The target is a putative pterin-4-alpha-carbinolamine dehydratase from Sphaerotilaceae.

Target sequence: MTLADLPTHCSNEVTALSEAEVSDLLDQISGWRLTQGALERRINFPNFHQTMAFVNAVAQLANEQDHHPDMHIAYGRCVVRFNTHSVRGISVNDFICAQLVNAMQPTSA

Starting nanobody, numbered sequentially along its chain: QVQLQESGGGLVQPGGSLRLSCAASGTTFGLYAMGWYRQAPGKERELVASIFLLGTTKYAESVEGRFTISRDNVKNTLYLQMNSLKPEDTAMYYCRDLIYKSWGQGTQVTVSS

Predicted starting complex, target first:
């Protein structure tokens, strides 16, 4: 399974990915890591205005996808965390949303 | 789904300028990350310029310093200002939503004496 093969829209019927599948997809996506059961990306900003612009864009994305992250917000940082509670793990939906976040806010790598 | 409509193409002499516009309708989500692509006859589409959520821009080496991408989120419109045009800039130009990967229909730019 490659990252490029994933759709751009989340599905309401998914299964948990295996540890091997998660590891393989993580090797293909920049800026995300598996931390305490969630895909996590940490993003720094020069000020709170830009932090909240990002947070609000992620919120709009999540509402459109009907798949929502946890977000931890500080003055100049946001930590975005995706997992899939219905499967008690990581699903393709988590990677779909991670790719969409990267599309609007690319990593510098 | 965002719908994208390009305009502003045409025939221009070398050294001239054009400004392309891309009007977005439907959802406004796609303007957070947008790009301009071009396709010359017999070639693949290539990325020309992109603009991202916080205003960071990137340009192809061949157009850097001559082209400027910008957007107006109030008018839901993406722009490409093209200065110092060269015959090799002749192509069909497309705007694209980089998040959901939607394409516009394209506008022709022809640079010829």

All structures and outcomes here come from comparing computed predictions, not from measurement.

## Positions 32 and 99

Does changing the binder's Tyr32 to Phe and Ile99 to Arg hurt or help binding?

It is predicted to hurt badly. At the start, Tyr32 in CDR1 hydrogen-bonds to target Gln60, and Ile99 in CDR3 rests against target Leu100 and Met104. The edited binder cannot be placed reliably, so its contacts are unknown. A charge may suit that greasy patch poorly, but neither edit is isolated. The starting design remains the incumbent, the best so far.

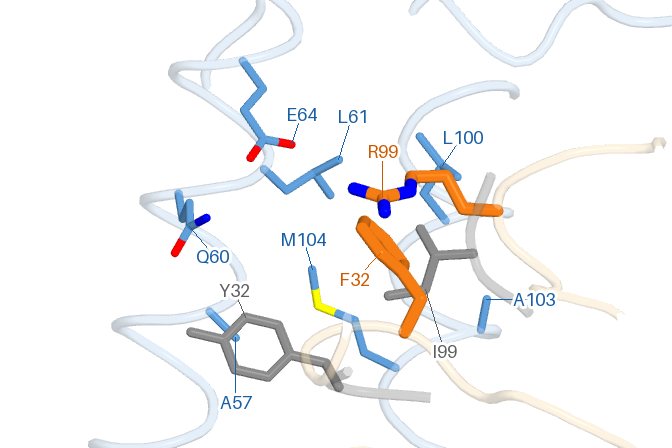
Tyr32 to Phe and Ile99 to Arg near target Gln60, Leu100 and Met104, with old side chains gray, new ones orange and target residues blue. Only one of the repeated predictions is pictured each time, with dashes for its possible hydrogen bonds; some don't hold up in repeat predictions, and the text doesn't count them.

## Positions 32 and 54

What happens to binding with Tyr32 to Phe and Leu54 to Phe?

Predicted binding falls sharply, and both edits are dropped. In CDR2, Phe54 keeps leucine's contacts with target Phe45 and Gln50 and adds Ala53 and Gln105. Phe32 still meets target Ala57 and Met104 but lacks the hydroxyl that bonded to Gln60. The lost bond, the added bulk or both may be responsible.

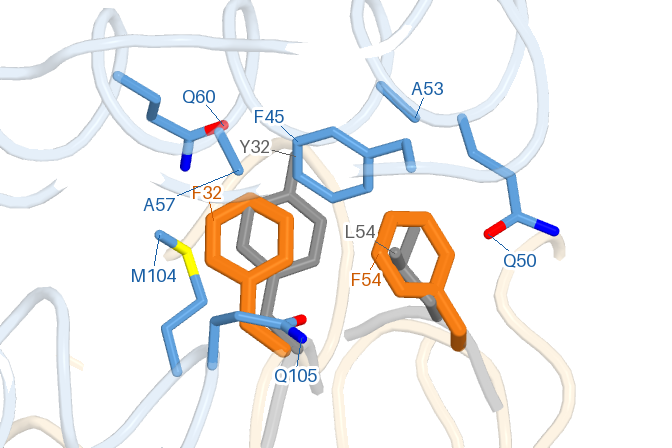
Leu54 to Phe and Tyr32 to Phe, with target Phe45, Gln50 and Gln60.

## Position 99

Does Ile99 to Val make a better or a worse binder?

A better one, by prediction. Valine keeps isoleucine's contacts with target Leu100 and Met104 and also meets Ala103. One carbon smaller, it may settle more easily against this nonpolar stretch of helix. This design becomes the incumbent.

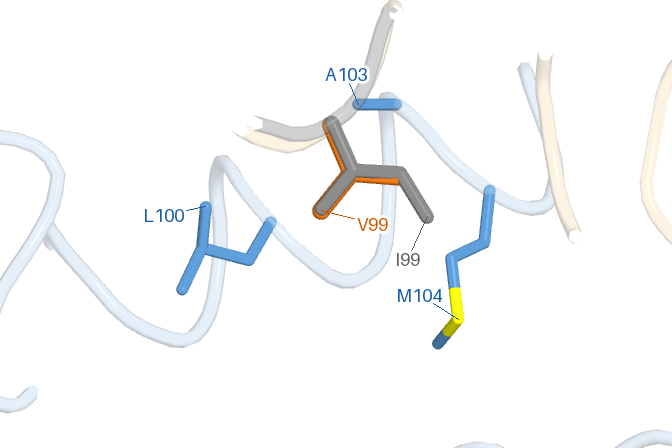
Ile99 to Val beside target Leu100, Ala103 and Met104.

## Positions 32 and 53

Does the design with Tyr32 to Val and Leu53 to Lys hold the target more tightly?

Seemingly not; its predicted grip loosens greatly, and the incumbent stays. Leu53, in CDR2, lies against target Phe54, Ala57 and Met104, with a backbone-to-backbone hydrogen bond to Met104. No dependable arrangement emerges after the edits, though lysine's charge among nonpolar neighbors and the missing tyrosine ring are both plausible costs.

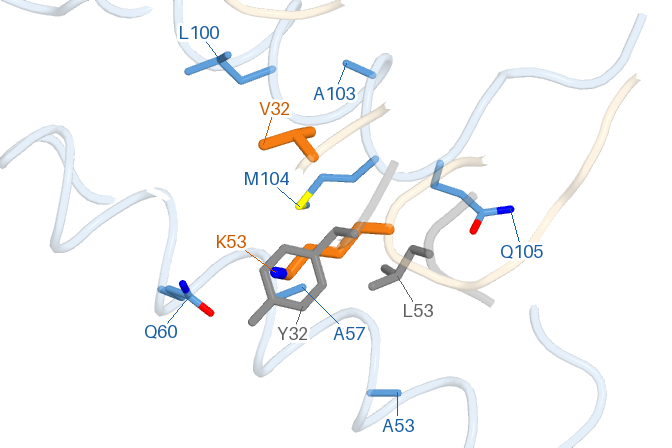
Leu53 to Lys and Tyr32 to Val, with target Ala57, Gln60 and Met104.

## Positions 52 and 100

Do Phe52 to Leu and Tyr100 to Leu help or hurt?

They hurt modelled binding severely and are discarded. Leu52 in CDR2 still meets target Pro106. In CDR3, however, Tyr100 lay against target His9 and Leu100, whereas its replacement only grazes target Thr8. Binder Leu53 also loses its backbone bond to target Met104. The contacts cast suspicion on position 100, without separating the edits.

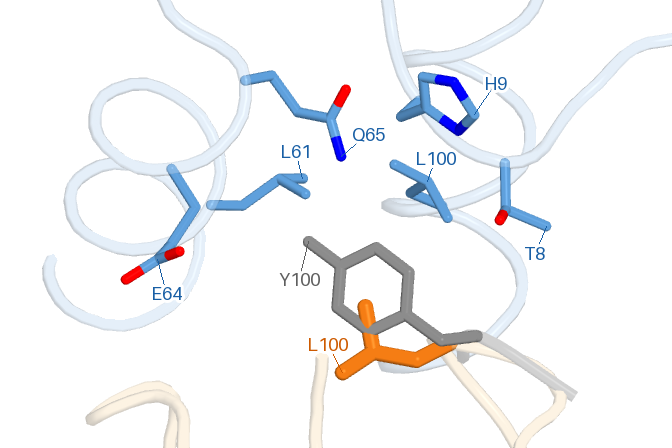
Tyr100 to Leu, with target Thr8, His9 and Leu100.

## Leucine at 32, tyrosine at 53

How does binding respond to Tyr32 to Leu and Leu53 to Tyr?

It decreases in the prediction, so neither edit is kept. Tyr53 adds contact with target Ala53 and a hydrogen bond to Gln105, but the backbone bond to Met104 disappears. Leu32 only brushes target Ala57 and Gln60 and has no hydroxyl to offer. The new contacts apparently fail to repay these losses.

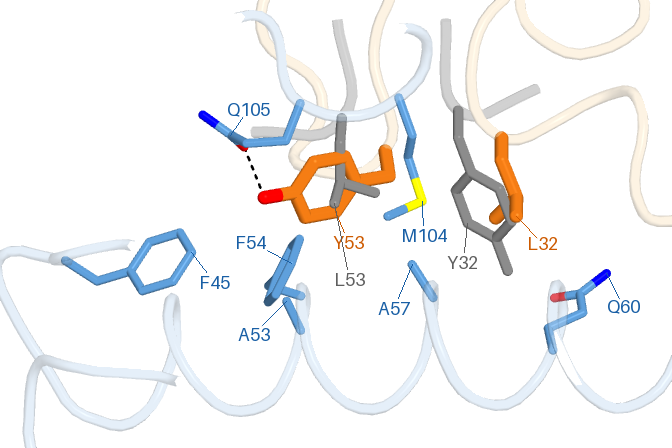
Leu53 to Tyr and Tyr32 to Leu, with target Ala57, Gln60, Met104 and Gln105.

## Threonine at 32, methionine at 53

Is the binder better or worse with Tyr32 to Thr and Leu53 to Met?

It is predicted to be far worse, and the incumbent stands. Short Thr32 scarcely reaches the target, and binder Thr28 bonds to target Gln60 instead. Met53 meets target Ala53 and Phe54 but gives up Ala57 and Met104, including the backbone bond. Shape may matter here as well as greasiness.

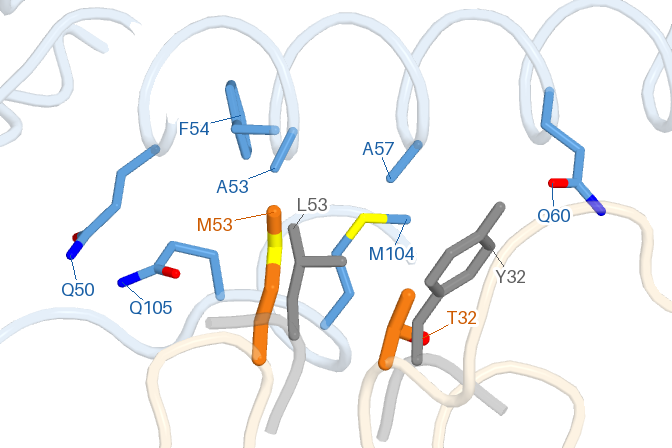
Leu53 to Met and Tyr32 to Thr, with target Ala53, Phe54, Gln60 and Met104.

## Alanine at 32, isoleucine at 99

Do Tyr32 to Ala and Val99 to Ile tighten the hold?

Apparently not; the computed hold weakens, and both are dropped. Ala32 retains only a faint touch on target Met104, while binder Thr28 again bonds to target Gln60. Ile99 meets the same residues as valine, including target Ala103, so that contact alone seems not to explain valine's earlier advantage. Both edits may contribute.

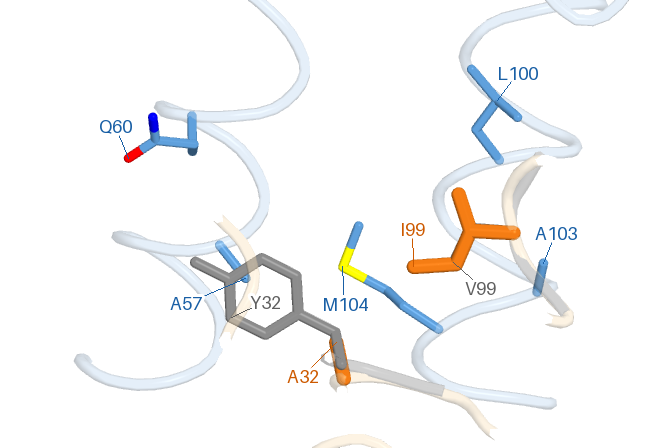
Val99 to Ile and Tyr32 to Ala, with target Gln60, Ala103 and Met104.

## Positions 29 and 52

Does pairing Phe29 to Trp with Phe52 to Ala hurt or help?

Neither; predicted binding is about the same, and the incumbent stays. Phe29 in CDR1 leaned on target Gln60, which Trp29 only skims. Ala52 trades firm contact with target Pro106 for light touches there and on Met104. This suggests that neither original contact is essential, although the edits could offset each other.

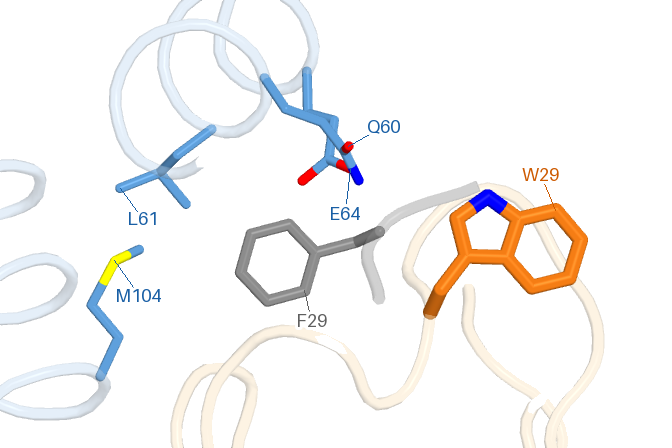
Phe29 to Trp, with target Gln60, Leu61 and Glu64.

## Positions 28 and 56

What do Thr28 to Gly and Thr56 to Glu do to binding?

Predicted binding increases, and both join Val99 in the incumbent. Thr28 in CDR1 grazed target Gln60 and Glu64, and Gly28 grazes only Glu64. Position 56 in CDR2 has no lasting target contact before or after. These contacts do not explain the gain. Glycine might let its loop settle differently, but neither edit can be credited alone.

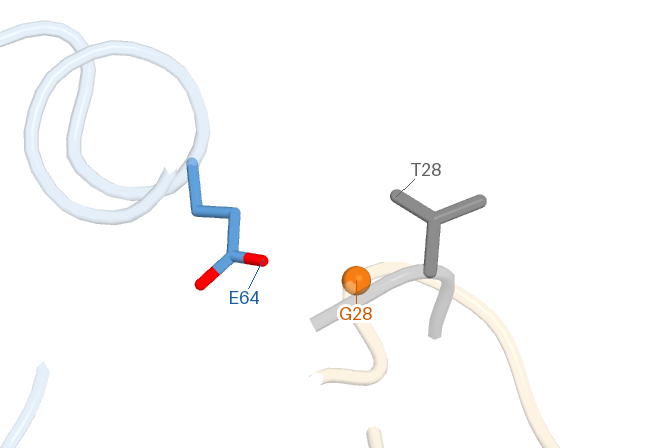
Thr28 to Gly near target Glu64, with the old binder laid onto the new pose.

## Position 52

Would Phe52 to Tyr give a better or a worse binder?

Neither; it is predicted to stay comparable, and the edit is not kept. Either ring rests on target Pro106, so the hydroxyl seems to add little. Elsewhere, binder Phe29 gains contact with target Glu64 and loses its backbone hydrogen bond to target Gln60.

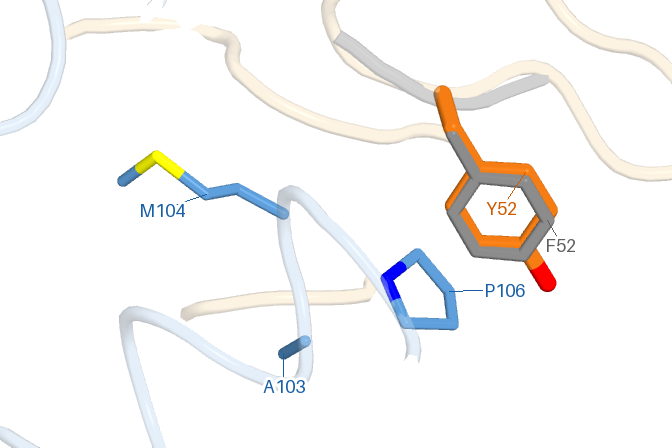
Phe52 to Tyr, with target Ala103, Met104 and Pro106.

## Positions 28 and 101

Is the grip tighter with Gly28 to Ala and Lys101 to Leu?

Seemingly not; the modelled grip loosens, and the incumbent is unchanged. Ala28 skims target Glu64 as glycine did, and Leu101 in CDR3 meets target Thr8 as lysine did. Binder Tyr32, however, no longer fits against target Leu61 and Glu64. The cost may be indirect and could stem from either edit.

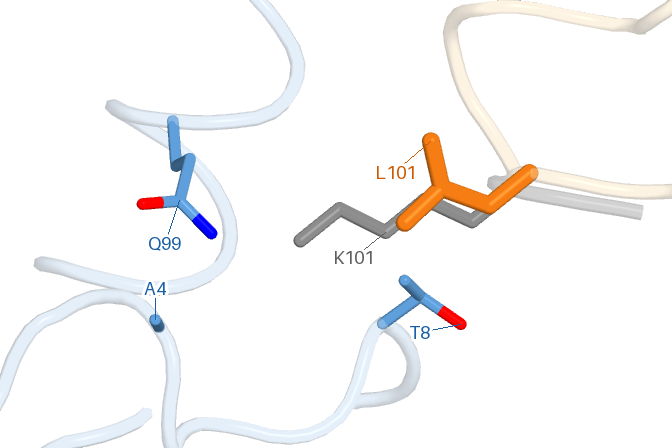
Lys101 to Leu, with target Ala4, Thr8 and Gln99.

## Position 100

Does Tyr100 to Phe help or hurt?

It hurts predicted binding greatly and is rejected. In the incumbent, Tyr100 lies against target His9 and Leu61 and hydrogen-bonds to Glu64. Phenylalanine keeps only the Leu61 contact, and binder Tyr32 also loses its hydrogen bonds to target Glu64 and the Leu61 backbone. Since only a hydroxyl is removed, that group appears to support a polar network involving both tyrosines.

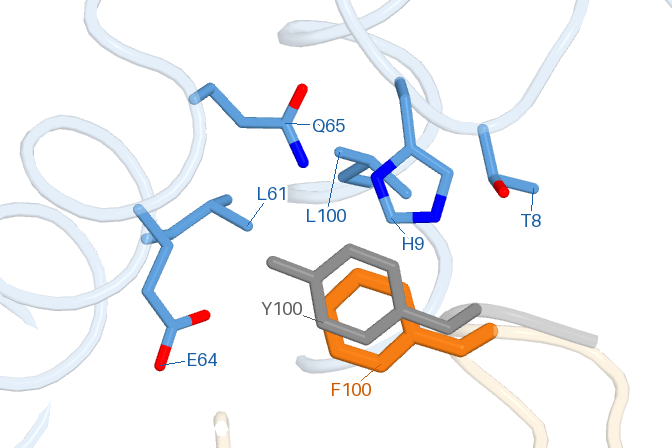
Tyr100 to Phe, with target His9, Leu61, Glu64 and Gln65.

## Lysine at 32, arginine at 53

What becomes of binding after Tyr32 to Lys and Leu53 to Arg?

It is expected to drop steeply, and neither edit is retained. The original residues share target Ala57 and Met104, and Tyr32 also bonds to target Gln60, Glu64 and the Leu61 backbone. The new complex is too uncertain to read, but burying two positive charges on a largely nonpolar surface is probably costly.

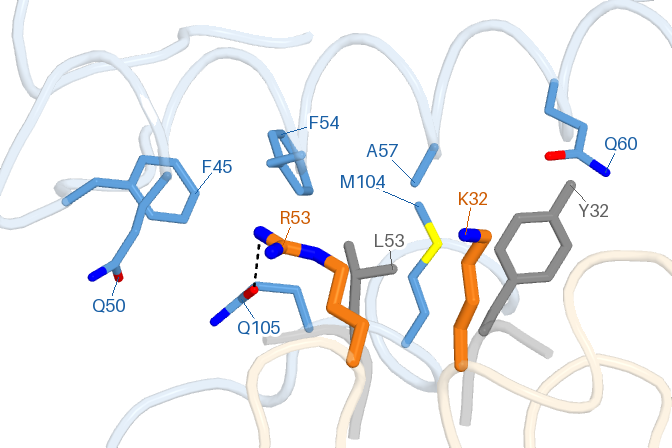
Leu53 to Arg and Tyr32 to Lys, with target Phe54, Ala57, Gln60 and Met104.

## Positions 31 and 52

Do Leu31 to Ile and Phe52 to Tyr make a better or a worse binder?

A better one in the prediction, and both enter the incumbent. Tyr52 keeps the contact with target Pro106, while neither residue at 31, in CDR1, steadily touches the target. Binder Phe29 trades its backbone bond to target Gln60 for contact with His9 and Glu64, and binder Tyr100 gains a hydrogen bond to target Gln65. Since Phe52 to Tyr alone changed little, Ile31 probably helps indirectly, by itself or together with Tyr52.

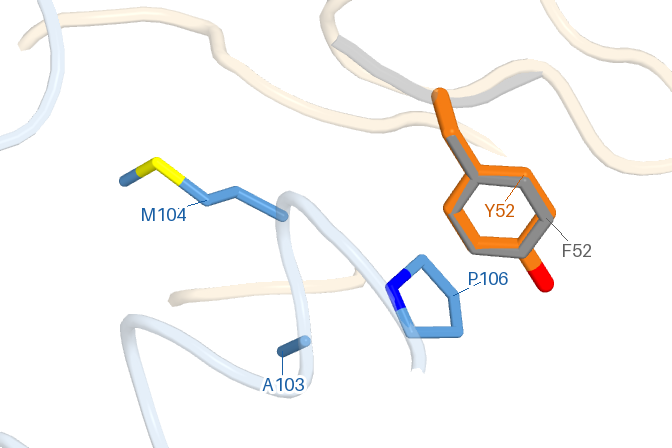
Phe52 to Tyr beside target Ala103, Met104 and Pro106.

## Valine at 32, isoleucine at 99

Does the binder hold on more tightly with Tyr32 to Val and Val99 to Ile?

Apparently not; its predicted hold slackens, so the incumbent stays. Val32 loses all of tyrosine's hydrogen bonds and merely brushes target Met104, while Ile99 loses target Ala103. Binder Phe29 leaves target His9 and gains Gln60, Leu61 and Met104, seemingly without making up the difference.

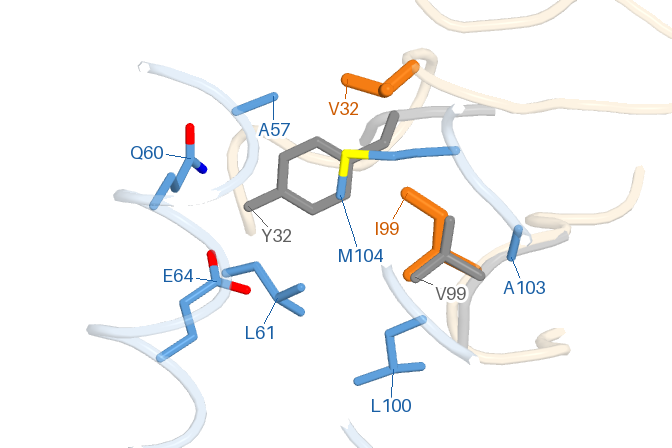
Val99 to Ile and Tyr32 to Val, with target Gln60, Glu64, Ala103 and Met104.

## What the target favors

The best design carries Thr28 to Gly, Leu31 to Ile, Phe52 to Tyr, Thr56 to Glu and Ile99 to Val. Its interface is confidently modelled, and it is predicted to bind far better than the start.

Final sequence: QVQLQESGGGLVQPGGSLRLSCAASGTGFGIYAMGWYRQAPGKERELVASIYLLGETKYAESVEGRFTISRDNVKNTLYLQMNSLKPEDTAMYYCRDLVYKSWGQGTQVTVSS

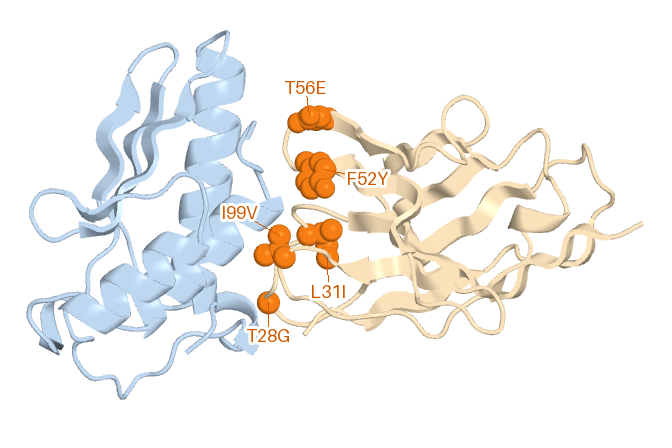
The whole final complex, target pale blue and binder pale orange, with side chains that differ from the start as orange spheres.

The predictions favor tyrosines at binder positions 32 and 100, with rings against the target and hydrogen bonds to its helix bearing Gln60, Glu64 and Gln65. The evidence is direct for the Tyr100 hydroxyl. Every design replacing Tyr32 fares worse, though always with a second edit present.

They also favor modest nonpolar side chains around target Met104: binder Leu53, with its backbone bond, and valine over isoleucine at 99. Binder Leu54 extends the interface to target Phe45 and Gln50. Position 52 is more tolerant, and edits with little direct contact can still improve predicted binding.

The changes to avoid, on these predictions, are removing either tyrosine's hydroxyl, placing positive charges at 32, 53 or 99, and accepting extra bulk at 53 or 54 in designs that lose established hydrogen bonds.